The target is a DUF2283 domain-containing protein from a Chloroflexota bacterium.

Target sequence: MEPVKFERQFRTPSSEGYYVTQGDERIGRVDLHFASDVVYATLVVEVDVDEDDVQDIIEQVDEELVLSADVPREDFLVTVYRGKDLGFYSDDFFGEEEEEDEEDF

Starting nanobody, numbered sequentially along the chain: QVQLQESGGGLVQAGGSLRLSCVASGRSAFLIRVVWFRQAPGKERKFVAAIQLETINYAESVKGRFTISRDNAKNTVHLQMNSLKPEDTAVYYCHSYRRRRGINYWGKGTQVTVSS

All structures here, and every gain or loss in binding, are computational predictions that no experiment has checked.

## R33→K, Y97→G and R100→E

What happens when the binder takes R33→K in CDR1 along with Y97→G and R100→E in CDR3? The predicted effect is strongly negative, and the starting design remains the incumbent, our best so far. Originally R33 grazes target D52 and Q55, Y97 makes a backbone hydrogen bond with target Q55, and R100 lies against target D56 and Q60 while forming a salt bridge with E63. The mutant has no reliable pose. Glutamate facing an acidic helix is a plausible culprit, though no mutation is isolated.

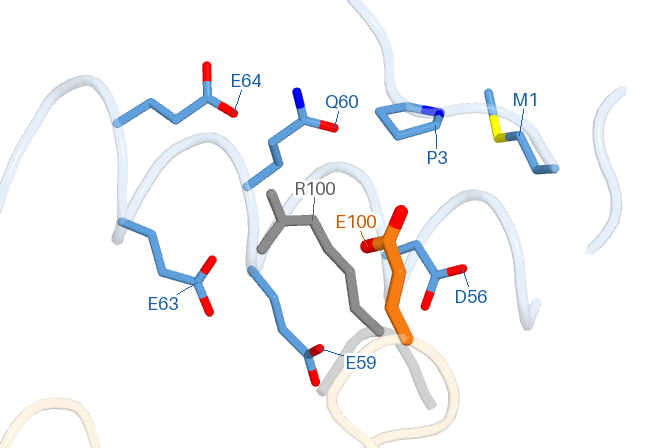
R100→E overlaid on the earlier pose near target D56, Q60 and E63, with the old side chain gray, the new one orange and target residues blue. Dashes in these pictures mark polar contacts in a single prediction; a bond that most other predictions lack is treated as absent in the text.

## E54→G and R99→K

How do E54→G in CDR2 and R99→K in CDR3 fare together? The mutant is inferior by the score and cannot be placed with confidence. Binder E54 normally pairs with target R82, and binder R99 with target D52, D53 and D56. Glycine removes a charge, while lysine keeps one but bridges carboxylates less readily than arginine. Either could matter.

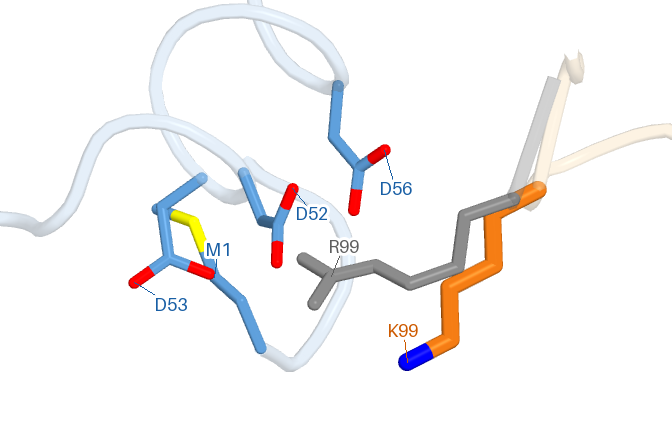
R99→K overlaid on the earlier pose near target D52, D53 and D56.

## L53→K, T55→Y and Y97→H

What about L53→K and T55→Y in CDR2, combined with Y97→H? The predicted effect is large and negative. In the incumbent, L53 rests against target E51 and V54, T55 hydrogen-bonds to E51, and Y97 to target Q55. The mutant's pose is uncertain, perhaps because a long charged chain and a bulky ring fit poorly at this end of the helix.

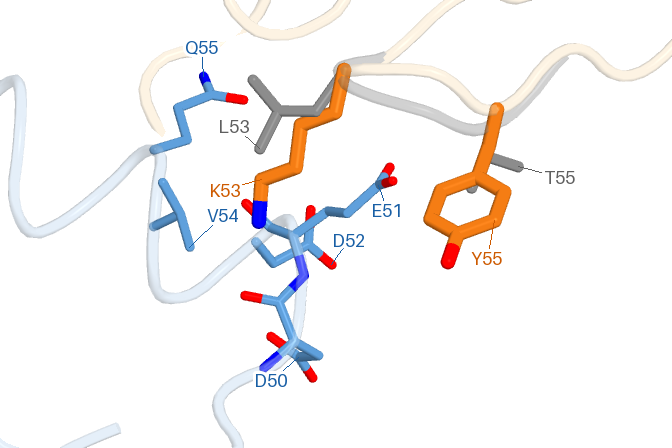
T55→Y and L53→K overlaid on the earlier pose near target E51 and V54.

## I32→S, R98→D and R100→T

What follows from I32→S in CDR1 with R98→D and R100→T? This mutant is far inferior by the score, with no dependable pose. It gives up the isoleucine touching target Q55 and I58 and the arginines paired with target E59 and E63. The new aspartate may also repel E59.

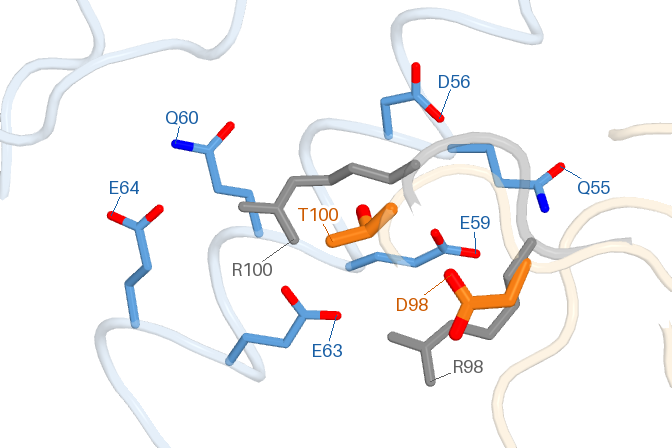
R100→T and R98→D overlaid on the earlier pose near target E59 and E63.

## R100→L

What does R100→L do alone? Its predicted effect is strongly negative, and the pose is again unresolved. Leucine can mimic the arginine's nonpolar stem against target D56 and Q60, but cannot pair with E63. In this design, that charge appears to matter.

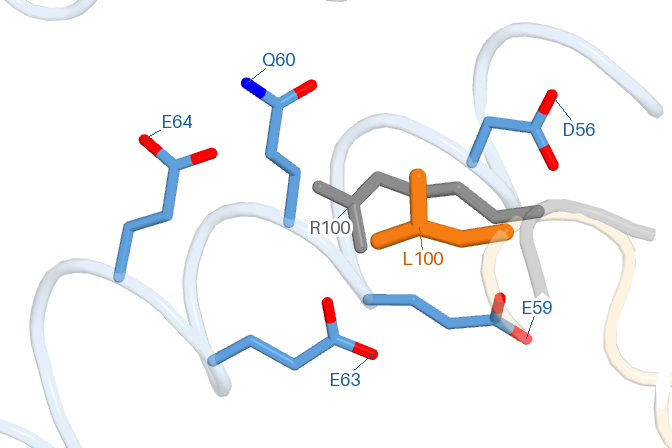
R100→L overlaid on the earlier pose near target D56, Q60 and E63.

## F30→Y

How does CDR1 respond to F30→Y? The predicted effect is positive, making this the new incumbent. Phenylalanine sits against target D62, F76 and V78. Tyrosine trades V78 for I58 and E59 and adds a hydrogen bond to D62. Its hydroxyl probably suits a site where nonpolar residues border an acid, although binder R99 loses its salt bridge to target D52.

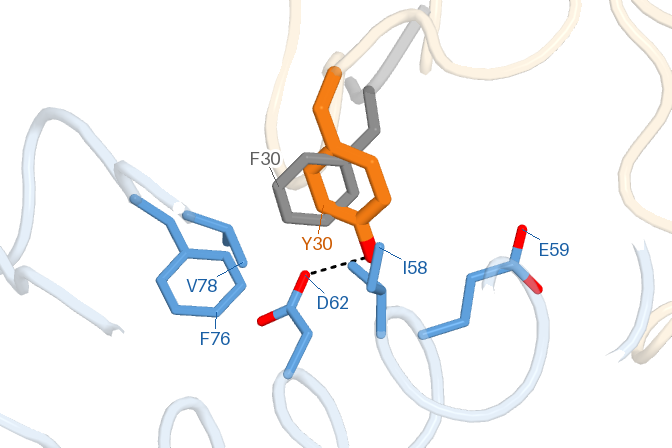
F30→Y among target I58, E59, D62, F76 and V78.

## Q52→G and E54→V

What if CDR2 takes Q52→G and E54→V? The result is far inferior by the score. Binder Q52 loses hydrogen bonds to target D52 and Q55, and valine cannot keep E54's salt bridge to target R82. Both new residues only brush target E51, and a new backbone hydrogen bond from binder L53 to E51 apparently cannot compensate.

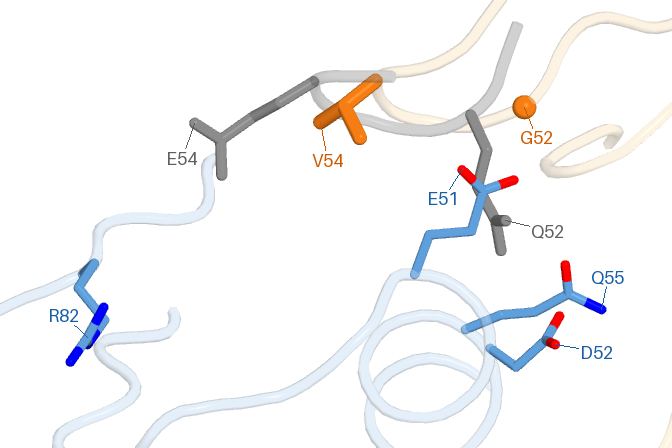
Q52→G and E54→V near target E51, D52, Q55 and R82.

## E54→G

And E54→G by itself? The predicted effect is strongly negative, with no trustworthy pose. Binder E54 sits close to the like-charged target E51, yet removing it brings no benefit. Its salt bridge to target R82 likely outweighs that repulsion, which fits the valine mutant too.

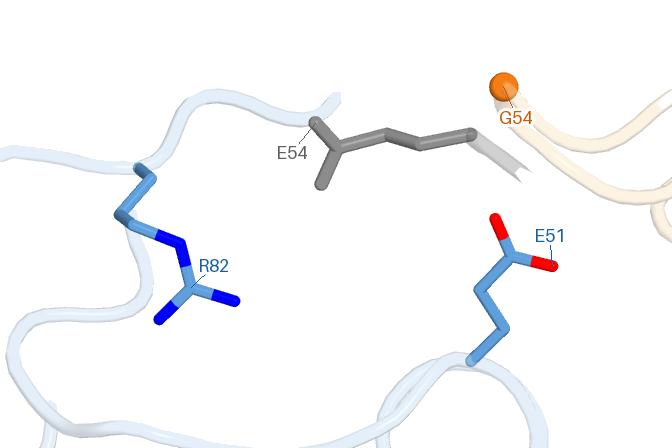
E54→G near target E51 and R82.

## Q52→G and Y97→N

Where does Q52→G lead when paired with Y97→N? The mutant is superior by the score, and both mutations join the incumbent. Glycine again drops the hydrogen bonds to target D52 and Q55, but N97 keeps the backbone bond to Q55 and adds a side-chain one. Binder L53 now reaches target I58, and binder E54 and T55 settle against target E51, while binder Y30 leaves I58 and E59. Credit cannot be split, but glycine's tolerance here points to E54→V as the earlier problem.

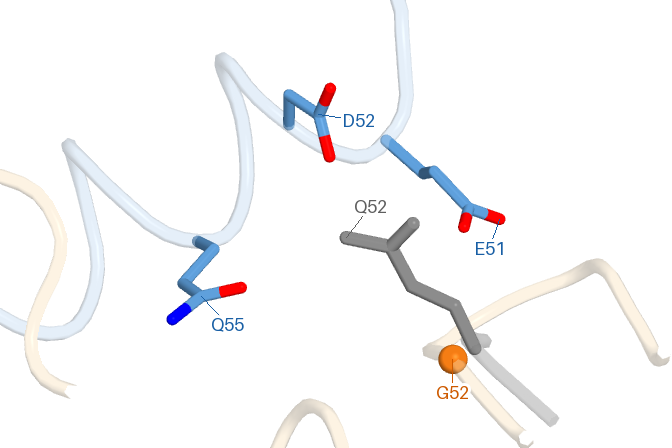
Q52→G near target E51, D52 and Q55.

## Y30→H

What does Y30→H change? A great deal: the predicted effect is strongly negative. Tyrosine hydrogen-bonds to target D62 and leans on F76, whereas the histidine mutant has no settled pose. The smaller ring may be unable to serve both partners.

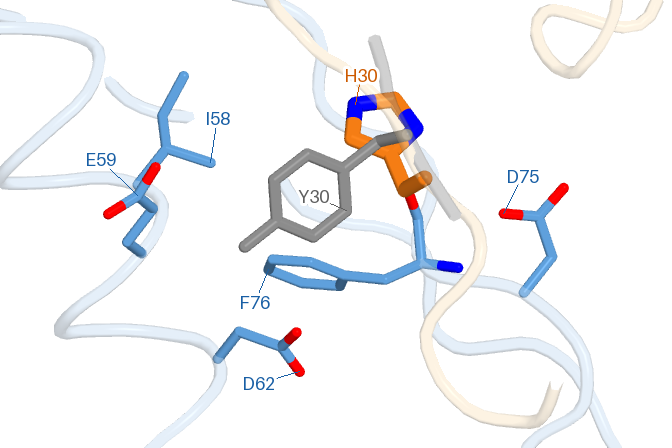
Y30→H near target D62 and F76.

## R27→P, Y30→H and N104→D

How does Y30→H fare alongside R27→P in CDR1 and N104→D in CDR3? By the score, the mutant is far inferior. H30 touches target F76 but lacks the bond to D62. Proline loses R27's contact with target L67 and merely skims R73, while position 104 has no lasting contact either way. A loosened CDR1 is the likely cause.

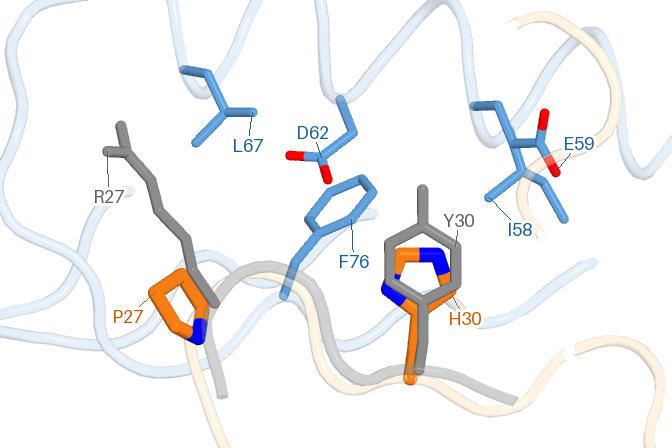
Y30→H and R27→P near target D62, L67 and F76.

## Y30→H and R98→H

What about Y30→H with R98→H? The predicted effect is negative. H98 keeps the arginine's contact with target E59 and adds hydrogen bonds to E59 and E63. However, H30 holds neither target D62 nor F76, and binder L53 slips off target I58. Those losses seem to outweigh the gains.

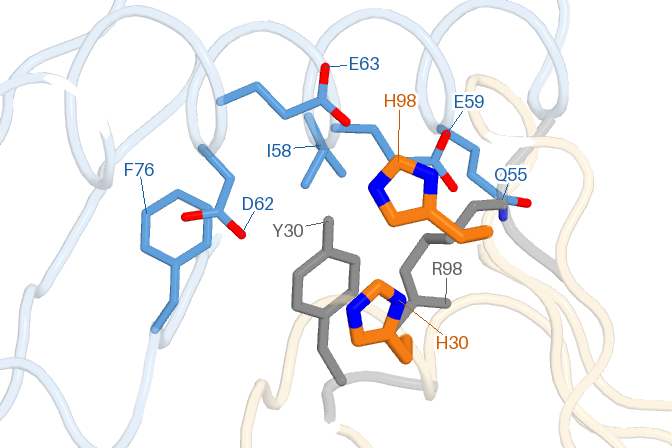
Y30→H and R98→H near target E59, D62, E63 and F76.

## R98→H, R100→L and G102→D

What comes of R98→H, R100→L and G102→D, all in CDR3? The predicted effect is positive, and all three enter the incumbent. H98 adds a hydrogen bond to target E59. L100 loses the salt bridge to target E63, but keeps the backbone bond to E59 and still covers D56, E59 and Q60. Position 102 makes no stable contact before or after, while binder L53 gains contacts with target E51. R100→L alone fared badly in the starting design, so its cost evidently depends on its surroundings.

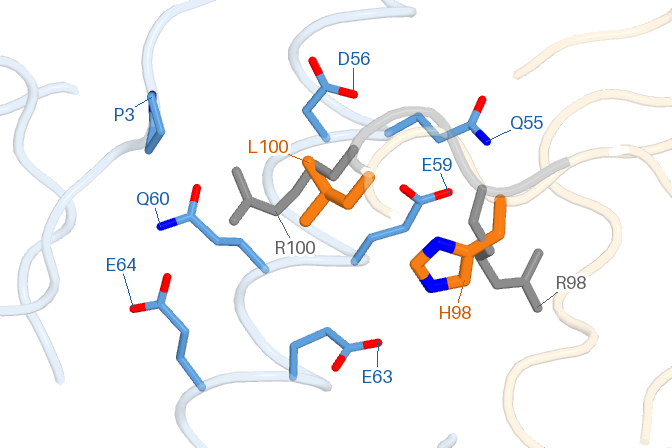
R100→L and R98→H near target D56, E59, Q60 and E63.

## I56→T

Does I56→T in CDR2 make a difference? The predicted effect is about neutral, so the incumbent stays. Neither side chain holds onto the target, and a new hydrogen bond from binder S28 to target R73 brings no clear benefit.

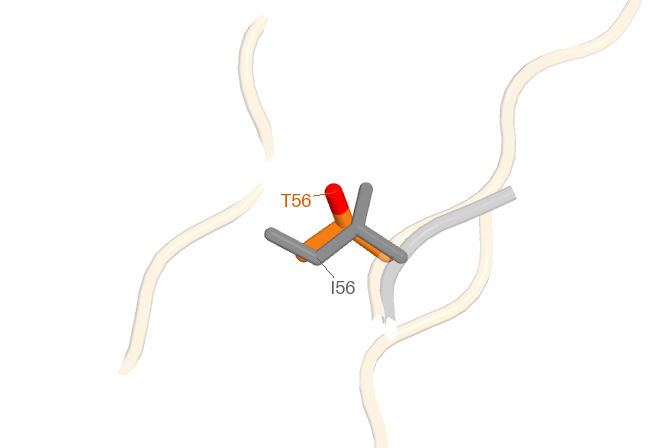
I56→T, with no target residue close enough to draw.

## R27→P, Y30→H and L53→M

What happens with R27→P, Y30→H and L53→M? The mutant is inferior by the score. Proline removes R27's hydrogen bond to the backbone of target R73, and H30 abandons target D62 and F76, only grazing E59. M53 keeps leucine's contacts with target E51 and V54 but misses I58. CDR1 seems to lose its hold with nothing in return.

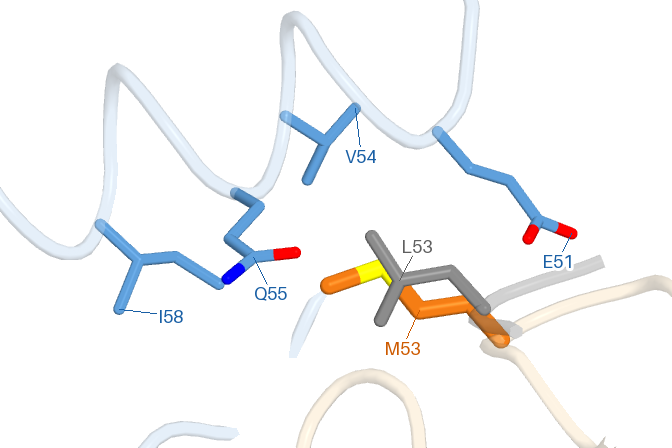
L53→M near target E51, V54 and I58.

## L53→M, I56→T and N57→D

How do L53→M, I56→T and N57→D work out within CDR2? The score is essentially unchanged, and none is kept. Methionine again holds target E51 and V54 without reaching I58, and binder positions 56 and 57 stay out of steady contact. This suggests that methionine is a fair substitute for leucine.

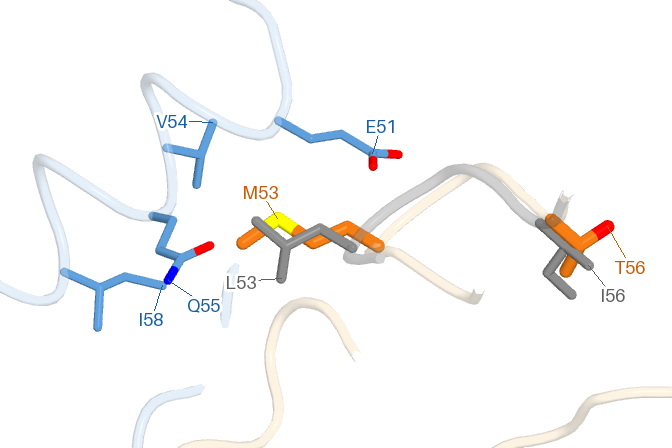
L53→M and I56→T, with target E51, V54, Q55 and I58.

## S28→T, I32→V and L100→R

What do S28→T and I32→V in CDR1 do together with L100→R? Their predicted effect is negative. R100 restores the salt bridge to target E63, but T28 lacks serine's hydrogen bond to target D62, and the shorter V32 touches target Q55 without reaching I58. The CDR1 losses may outweigh the recovered charge pair.

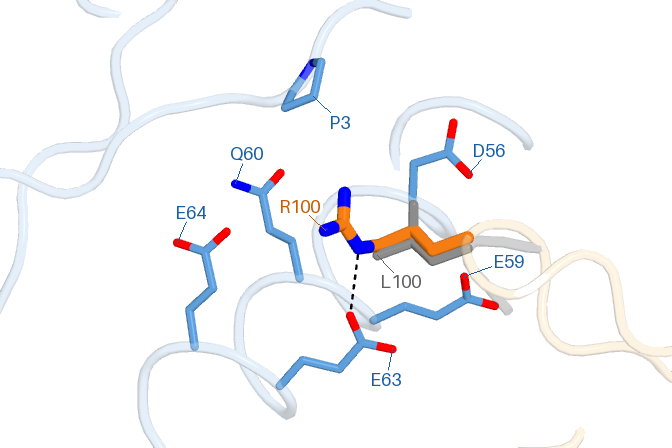
L100→R near target D56, E59, Q60 and E63.

## Y30→F, L53→T and T55→V

What about Y30→F with L53→T and T55→V? This combination is inferior by the score. F30 adds contacts with target I58 and R73 but cannot hydrogen-bond to D62, and binder S28 loses its bond to D62 too. T53 gains a hydrogen bond to target E51 and loses I58, while V55 gives up a side-chain bond to E51. Lost bonding to D62 may contribute, in line with the earlier F30→Y result.

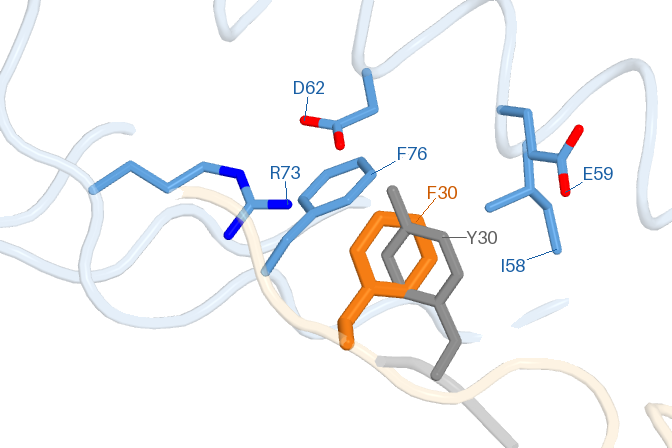
Y30→F among target I58, D62, R73 and F76.

## S28→T, Y30→H and L53→M

How do S28→T, Y30→H and L53→M combine? The predicted effect is positive, and all three are kept. T28 and H30 both release target D62, but CDR1 rearranges. Binder R27 forms a salt bridge with D62 and bonds to the backbone of target E74, while binder A29 takes over target F76. H30 now rests on target E59 and makes a backbone hydrogen bond with Q55. M53 holds target E51 and V54, though binder E54 and T55 each lose a hydrogen bond to E51.

The inferior mutant that also pairs H30 with M53 has P27 and S28. Histidine may therefore work only when its neighbors can take over tyrosine's partners.

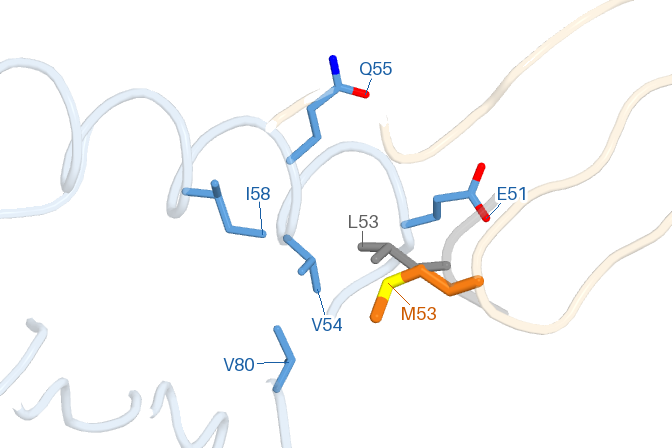
L53→M near target E51, V54, Q55 and I58.

## What this target wants

That mutant is the best overall, far superior to the start by the score and with a confidently predicted interface. It carries S28→T, F30→H, Q52→G, L53→M, Y97→N, R98→H, R100→L and G102→D.

Final sequence: QVQLQESGGGLVQAGGSLRLSCVASGRTAHLIRVVWFRQAPGKERKFVAAIGMETINYAESVKGRFTISRDNAKNTVHLQMNSLKPEDTAVYYCHSNHRLRDINYWGKGTQVTVSS

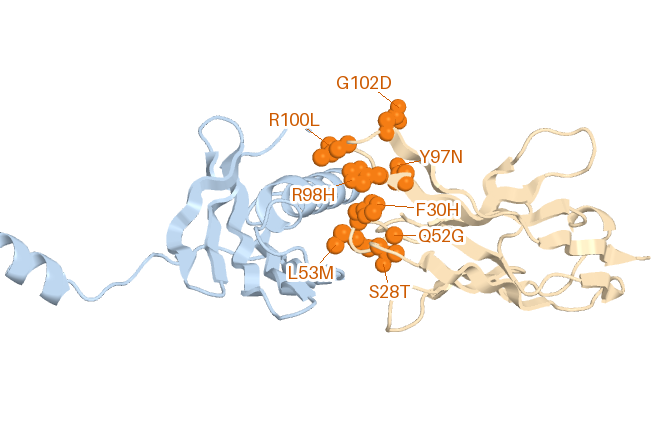
The final complex, with the target pale blue, the binder pale orange and side chains that differ from the start as orange spheres.

The predictions favor a binder that follows the target's acidic helix from E51 to E63. In the final model, binder R33, R99 and R101 supply salt bridges to target E51, D52, D56 and E63. Neutral polar side chains, binder N97 and H98, hydrogen-bond to target Q55 and E59. Nonpolar bulk suits binder positions 32 and 53, and leucine can serve at 100 in the right context.

On the flanks, the models favor glutamate at binder position 54, facing target R82, and a CDR1 that engages both target D62 and F76, through either Y30 or R27 with A29. Binder positions 56 and 57 appear tolerant.

The predictions argue against removing binder E54 or introducing H30 without a replacement for tyrosine's contacts. Acids at binder positions 98 and 100 and proline at 27 also look risky, although they appear only alongside other mutations.